The target is an immunity protein 40 domain-containing protein from the Parcubacteria group, possibly a single domain of it. Its binding site spans several strands and the surrounding loops, mixing hydrophobic and acidic side chains. All structures and binding changes described here are computational predictions, not experimental observations.

Target sequence: MTTNEIIKSNIPEEVQKRGRSLAKDVGVLEIAWRRSDVEEILQEIKGKSIVVLGGDVYYEDQNKIVPTMENWYYDFGNKKRMVILADIEESIKKTLGYIQKYPVPDFGTTWFVLVLELVDEGTRLGSEPVIT

Starting nanobody (VHH) sequence: QVQLQESGGGSVQAGGSLKLSCAASGRTFILKTMGWFRQAPGQDREFVATISPGGFTKYADSVKGRFTISRDNAKNTGYLQMNSLKPEDTAVYYCAASPTMASSDINGYRYWGQGTQVTVSS

The predicted pose of the binder on its target:
């Protein structure tokens, strides 16, 4: 499932309506969110098999979107290992911490893009990592 | 689950050209940036070039003006055109991809190919 499909399936429609498309601006397919909407998204996906791989920050002033080139990502350490429940929880915690610490601009609007992944049920249950 | 496969490596004389390809398969819809890194014998893996979904590019200073990164989003394939090759460009070249705007940050690249050898003889 794409991030947008995960959002569509899991997030109240009234929150979804507050999202902003960046496709025409910067060629990004994921919807951008305000800080408070990110907080609500994180709450709604809590307890589900959805990991936050990371996200990106964009700035808008006078209808012009620019990438800030600022991001965050969840580091699994060993990139070949399987995703576990602790990774899901830590990815949400890292995302919340990042957006809450991100500076509030004097002017313009900060937009956050999330990258979400649905963790396969069989992958979680088969927690037999391939270690190399 | 994303797989990256490099191709187009080989041997060339100094001043020559090569074009590397990186084919992405699997859950490619999660990929944001594609990048190229390289590792010479006895050295750390270093940034070469990166390209965003919208076509924004960045290059290492050592390759700027000689290398051109591009991508075909419809084919889920990235390219690295390498011109005016020097013996110092000899390395294993790795394709990498990130779900975020990782740019030159090697630690932001979650998915990696197995590498393709480029050898530039004097």
């Amino acid at each position: 499932m794409t991030t947008n499909e995960i959002i569509k399936s899991n997030i109240p429609e009234e929150v979804q309506k507050r999202g902003r498309s960046l496709a025409k601006d910067v060629g990004v397919l994921e919807i951008a969110w305000r800080r408070s909407d990110v907080e609500e998204i994180l709450q709604e996906i809590k307890g589900k098999s959805i990991v936050v791989l990371g996200g990106d920050v964009y700035y808008e002033d006078q209808n012009k979107i620019v990438p800030t080139m600022e991001n965050w990502y969840y580091d699994f350490g060993n990139k070949k290992r399987m995703v576990i429940l602790a990774d899901i929880e830590e990815s949400i915690k890292k995302t919340l911490g990042y957006i809450q610490k991100y500076p509030v601009p004097d002017f313009g609007t900060t937009w956050f893009v999330l990258v979400l992944e649905l963790v396969d049920e069989g992958t979680r249950l088969g927690s037999e990592p391939v270690i190399t | 689950q994303v797989q990256l496969q490099e191709s187009g490596g080989g041997s060339v004389q100094a001043g020559g050209s090569l074009k590397l390809s990186c084919a992405a398969s699997g859950r490619t819809f999660i990929l944001k940036t594609m990048g190229w890194f390289r590792q010479a014998p006895g050295q750390d893996r270093e940034f070469v070039a990166t390209i965003s979904p919208g076509g924004f590019t960045k290059y290492a200073d050592s390759v700027k003006g000689r290398f051109t990164i591009s991508r075909d989003n419809a084919k889920n394939t990235g390219y690295l055109q390498m011109n005016s090759l020097k013996p110092e460009d000899t390395a294993v070249y790795y394709c990498a991809a990130s779900p975020t705007m990782a740019s030159s940050d090697i630690n932001g690249y979650r998915y990696w190919g197995q590498g393709t050898q480029v050898t530039v003889s004097s």

Numbering is sequential along each chain and follows no antibody scheme. Initially, binder CDR1 forms salt bridges from Arg27 to target Glu117 and from Lys32 to target Glu30 and Asp56. CDR2 rests against target Met69, while CDR3 lies across the strands and hydrogen bonds to target Asp56 and Asn71. Each trial modifies the best design so far, called the reference.

## Trial 1: F56W/R110W

Once F56W/R110W is introduced, the binder is predicted to bind the target more tightly. In CDR3, Arg110 only grazes the target, whereas Trp110 packs against target Leu53, Phe76 and Leu125 and forms a backbone hydrogen bond with Ser127. In CDR2, Trp56 keeps the contact with target Met69, while binder Arg27 loses its hydrogen bond to target Met1. Covering the hydrophobic patch may help, although neither edit is isolated here. Both are carried forward.

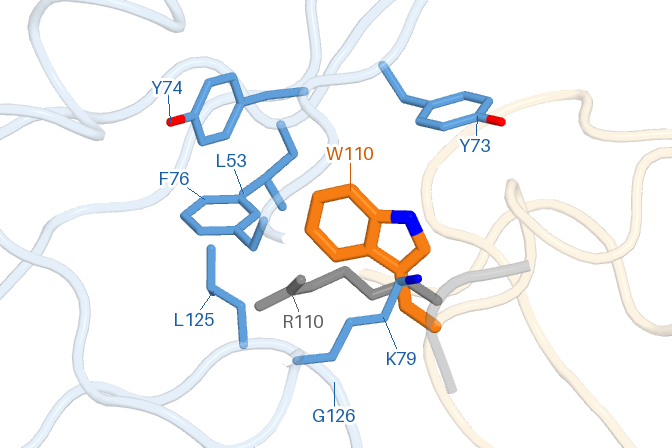
R110W, with the old side chain gray, the new one orange, and target residues including Leu53, Phe76 and Leu125 blue. Only one of the repeated predictions is pictured each time, with dashes for its possible hydrogen bonds; the text goes by what most predictions agree on, which may be fewer bonds.

## Trial 2: W56F

With W56F on the binder, predicted affinity decreases relative to the reference. Trp56 rests on target Met69, but the restored phenylalanine finds no stable contact and the pose shifts. The larger ring may help anchor CDR2 in this background. Trp56 stays.

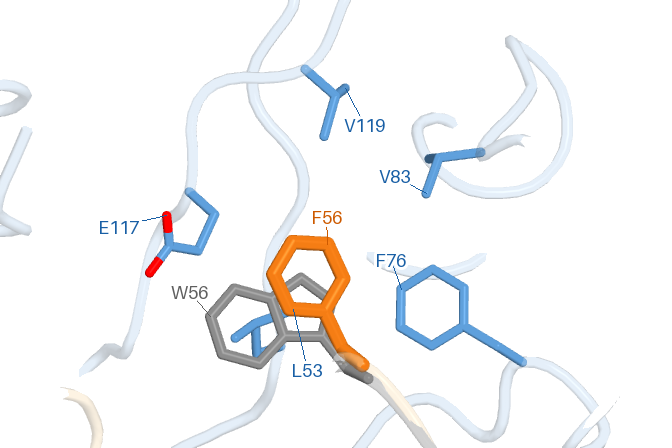
W56F, with the old binder laid onto the new pose, and target residues including Leu53, Phe76 and Glu117.

## Trial 3: W110F

In the W110F variant, modelled recognition of the target improves over the reference. Phe110 retains the contacts with target Leu53, Phe76 and Ser127, and trades Leu125 for Tyr73. Binder Tyr111 now packs against target Leu125 and hydrogen bonds to its backbone, and binder Asn107 meets target Tyr73. The smaller ring plausibly lets its neighbours settle closer. This variant becomes the reference.

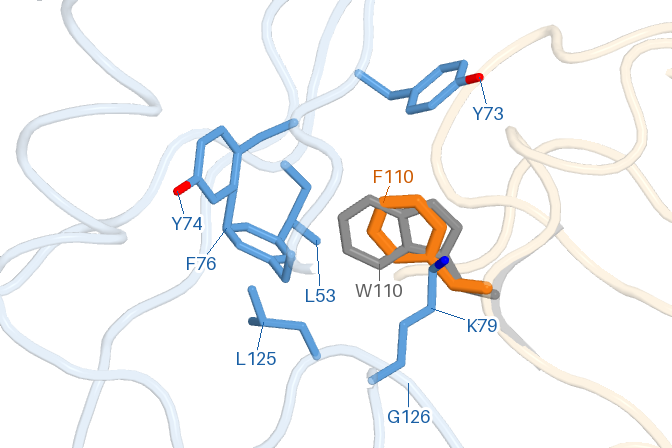
W110F with target residues including Leu53, Tyr73, Phe76 and Leu125.

## Trial 4: P99F/G108W

Once P99F/G108W is introduced, the binder is predicted to bind far more loosely. In the reference CDR3, Pro99 contacts target Leu53 and Gly108 skims target Tyr73. The variant cannot be placed reliably, so no new contacts explain the loss. Two bulky rings may crowd the interface or reshape the loop. Neither edit is kept.

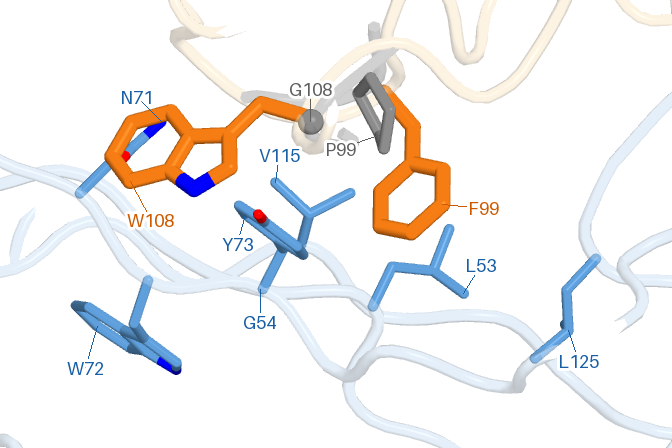
P99F/G108W laid onto the earlier design's pose, with target residues including Leu53, Tyr73 and Val115.

## Trial 5: N107G

With N107G on the binder, predicted affinity roughly matches the reference. Asn107 in CDR3 packs against target Tyr73, whereas glycine only brushes Tyr73 and Lys79. Binder framework Trp112 gains a contact with target Glu128. The asparagine side chain appears dispensable, but the reference is unchanged.

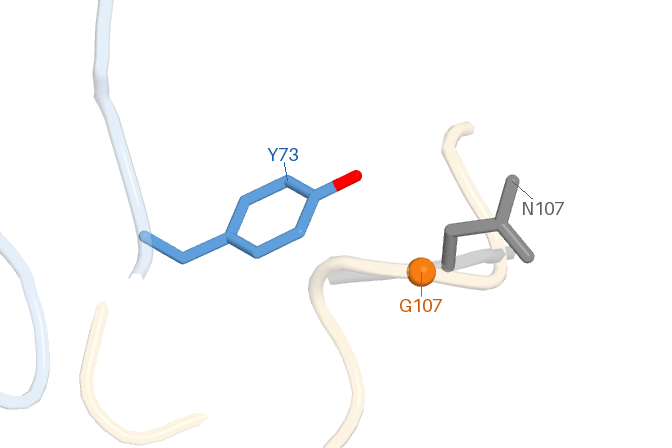
N107G with target Tyr73.

## Trial 6: G108Y

In the G108Y variant, modelled recognition is far poorer than in the reference. Gly108 makes only glancing contact with target Tyr73, yet replacing it alone leaves no dependable pose. CDR3 may need the space or the backbone freedom that glycine provides. Gly108 is retained.

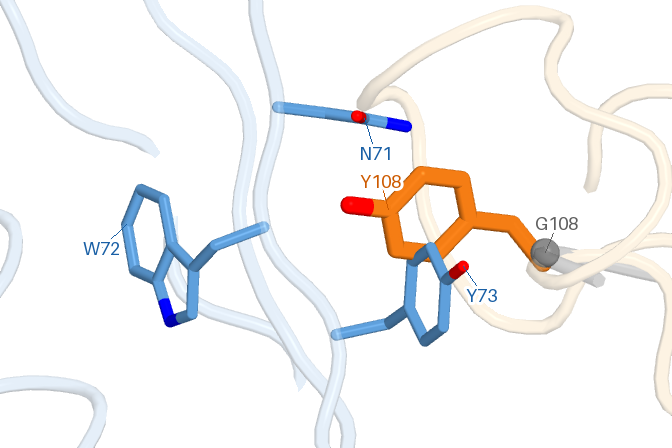
G108Y laid onto the earlier design's pose, with target Asn71, Trp72 and Tyr73.

## Trial 7: G54L/M101K

Once G54L/M101K is introduced, binding is predicted to be much looser. In the reference, CDR2 Gly54 forms a backbone hydrogen bond with target Val26. CDR3 Met101 bonds through its backbone to target Asp56 and Asn71 and packs against Asp56 and Met69. The variant has no reliable pose. Burying a charge in place of methionine could be costly despite the nearby aspartate, but the leucine may also contribute. Both edits are dropped.

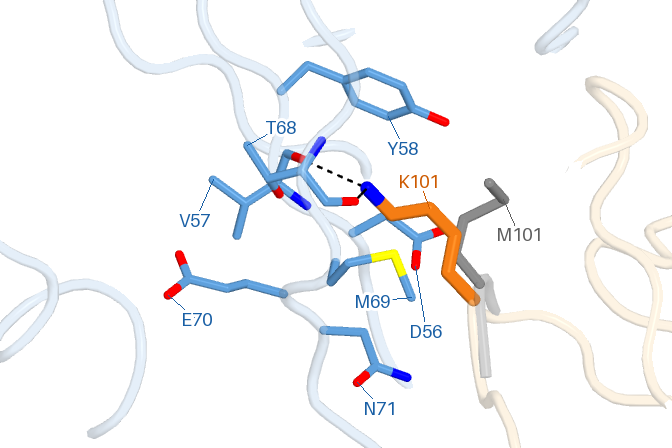
M101K with target residues including Asp56, Met69 and Asn71.

## Trial 8: G54F/N107G/F110R

With G54F/N107G/F110R on the binder, predicted affinity increases relative to the reference. Phe54 replaces glycine's backbone hydrogen bond with packing against target Val26, Tyr58 and Pro67, a nonpolar cluster suited to an aromatic ring. Gly107 largely releases target Tyr73. Arg110 lies against target Phe76 and Leu125, giving up phenylalanine's contacts with Leu53, Tyr73 and Ser127.

Elsewhere in the binder, Arg27 regains its hydrogen bond to target Met1 and Ser52 meets target Met69, while Phe29 leaves target Met1 and Tyr111 leaves target Leu125. The added CDR2 packing plausibly outweighs the losses, although G54F is not tested alone. All three edits enter the reference.

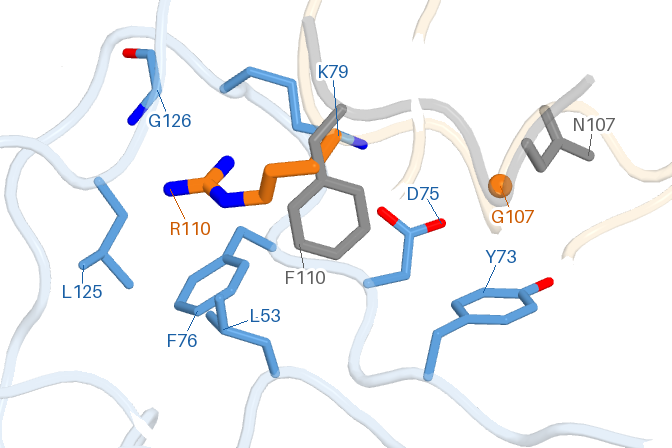
N107G/F110R with target residues including Tyr73, Phe76 and Leu125.

## Trial 9: W56F/P99L

In the W56F/P99L variant, modelled recognition is about equal to that of the reference. Phe56 preserves tryptophan's contact with target Met69. Leu99 touches target Leu53, as proline does, and also reaches Val115. The extra hydrophobic contact brings no clear net gain, and the reference stands.

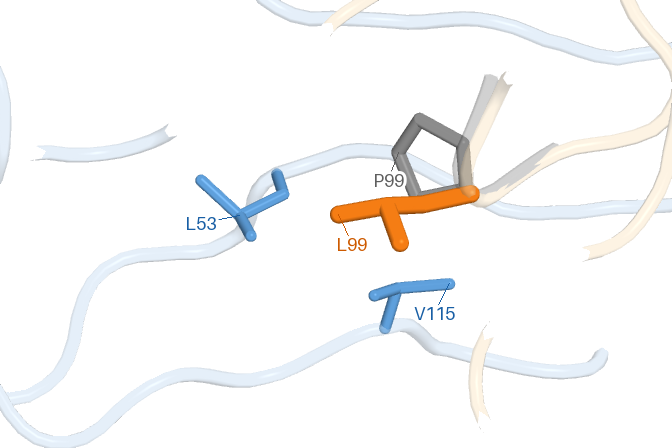
P99L with target Leu53 and Val115.

## Trial 10: G108Y/Y109Q

Once G108Y/Y109Q is introduced, the binder is expected to bind far more loosely. In the reference, these CDR3 positions lightly touch target Tyr73 and Lys79, respectively. The variant adopts a different pose, with Tyr108 against target Val26, Gly27 and Pro67, and Gln109 against target Met69. This again suggests that the original arrangement cannot accommodate a ring at position 108. Neither edit is kept.

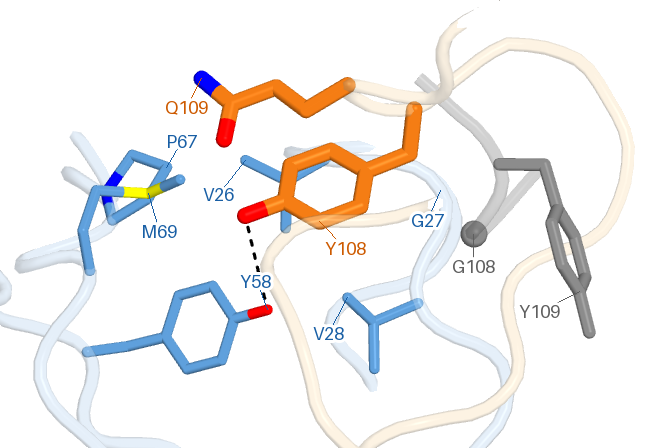
G108Y/Y109Q, with the old binder laid onto the new pose, and target residues including Val26, Pro67 and Met69.

## Trial 11: T100K/A102D/R110S

With T100K/A102D/R110S on the binder, predicted affinity falls sharply relative to the reference. In CDR3, Thr100 originally packs against target Gly54, Gly55 and Asn71, hydrogen bonding to the last. In the altered pose, Lys100 meets target Thr2 instead, Asp102 lacks even alanine's slight contact with target Asn71, and Ser110 abandons target Phe76 and Leu125. A long, charged side chain probably fits poorly over the target glycines, but any of the edits could contribute. All are discarded.

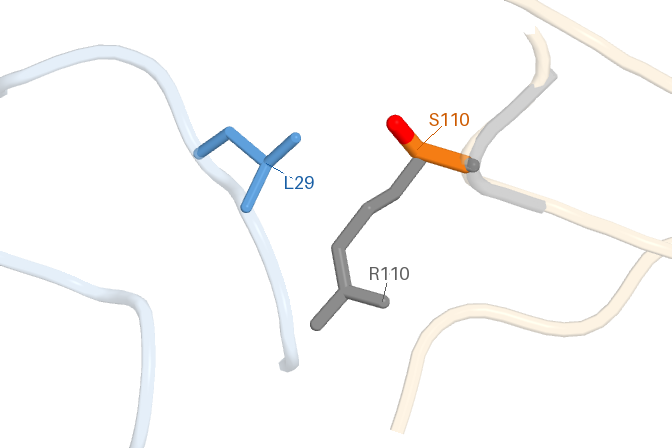
R110S, with the old binder laid onto the new pose, and target Leu29.

## Trial 12: K32N/A102T/R110L

In the K32N/A102T/R110L variant, modelled recognition is much poorer than in the reference. Neutral asparagine cannot reproduce the CDR1 salt bridge from Lys32 to target Glu30. In CDR3, threonine adds bulk where Ala102 grazes target Asn71, and leucine replaces the arginine lying on target Phe76 and Leu125. No trustworthy pose emerges, and the cause remains unresolved. The reference is retained.

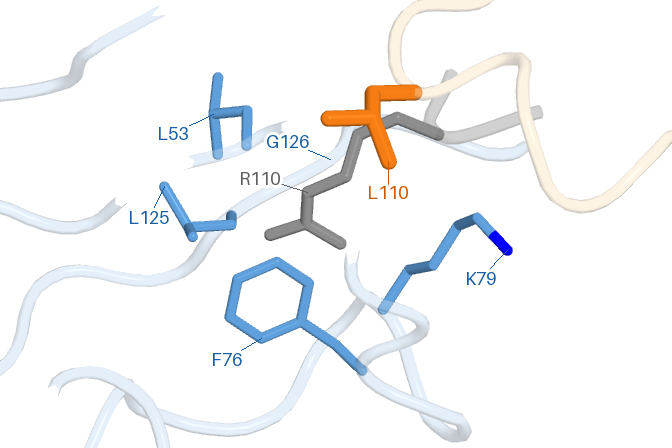
R110L with target residues including Leu53, Phe76 and Leu125.

## Trial 13: P99L/T100L/A102L

Once P99L/T100L/A102L is introduced, the binder is predicted to hold the target far more loosely. Leu99 exchanges target Leu53 for Val115, Leu100 extends threonine's packing to target Asp56 and Tyr73, and Leu102 reaches target Met69. However, target Asn71 loses its hydrogen bonds to both binder Thr100 and the Met101 backbone, and binder Ser52 leaves target Met69. Broader packing apparently cannot compensate for these polar links. The edits are not carried forward.

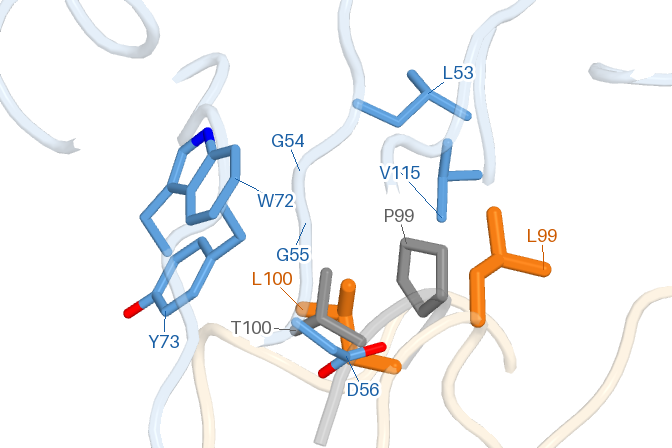
P99L/T100L with target residues including Gly54, Gly55, Tyr73 and Val115.

## Trial 14: W56F

With W56F on the binder, predicted affinity is about level with the reference. Either ring packs against target Met69. The same edit is unfavorable in trial 2, so its effect depends on the background; nearby binder Phe54 may now steady CDR2. The reference keeps Trp56.

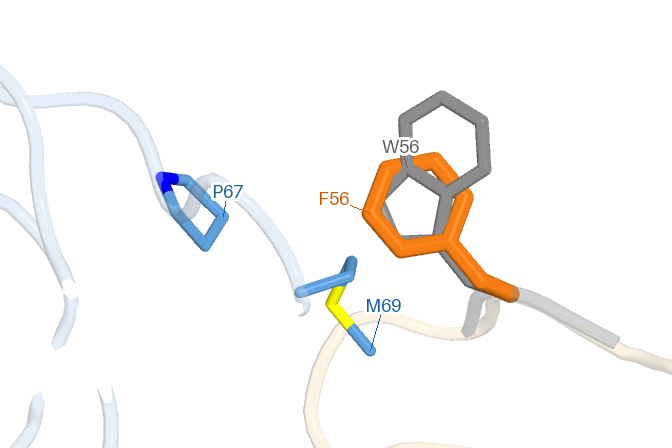
W56F with target Pro67 and Met69.

## Trial 15: G107V/R110W/Y111H

In the G107V/R110W/Y111H variant, modelled recognition is far poorer than in the reference. In CDR3, Val107 gains packing against target Tyr73, Trp110 keeps target Phe76 but loses Leu125, and His111 remains peripheral. Binder Ser52, Phe54 and Pro99 lose target Met69, Val26 and Leu53, respectively, although Phe54 picks up Met69. Since Trp110 belongs to a favorable variant in trial 1, the combination or its context probably causes the loss. None of the edits is kept.

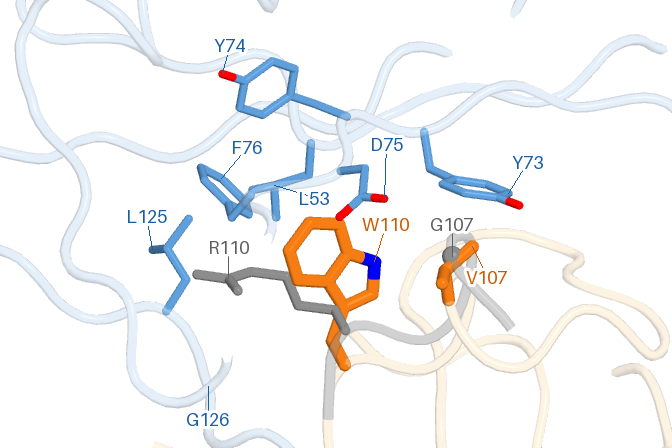
G107V/R110W with target residues including Tyr73, Phe76 and Leu125.

## Final design and target preferences

The best design is the trial 8 variant, which differs from the start by G54F/F56W/N107G, with position 110 back at arginine. It is predicted to bind far better than the start, and its interface is modelled with confidence.

Final sequence: QVQLQESGGGSVQAGGSLKLSCAASGRTFILKTMGWFRQAPGQDREFVATISPFGWTKYADSVKGRFTISRDNAKNTGYLQMNSLKPEDTAVYYCAASPTMASSDIGGYRYWGQGTQVTVSS

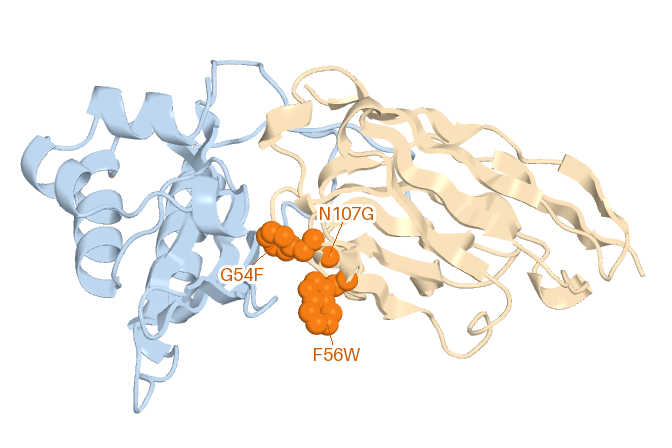
The final complex, with the target pale blue, the binder pale orange, and side chains that differ from the start as orange spheres.

The predictions favor a CDR3 with a small hydrogen-bonding residue, Thr100, over target Gly54, Gly55 and Asn71, followed by Met101, whose backbone engages target Asp56 and Asn71. In CDR2 they favor aromatics: Phe54 against target Val26, Tyr58 and Pro67, and Trp56 against target Met69, where phenylalanine also serves in the final background. Basic Arg27 and Lys32 in CDR1 complement target Glu117 and Glu30, and nonpolar Pro99 covers target Leu53. At binder position 110, arginine or an aromatic can cover target Phe76, with phenylalanine preferred to tryptophan in the direct comparison. Position 107 needs no side chain.

The clearest thing to avoid is an aromatic in place of binder Gly108. Variants replacing binder Lys32, Thr100, Met101 or Ala102 are also predicted to bind much more weakly, although each carries several edits, so the individual costs remain uncertain.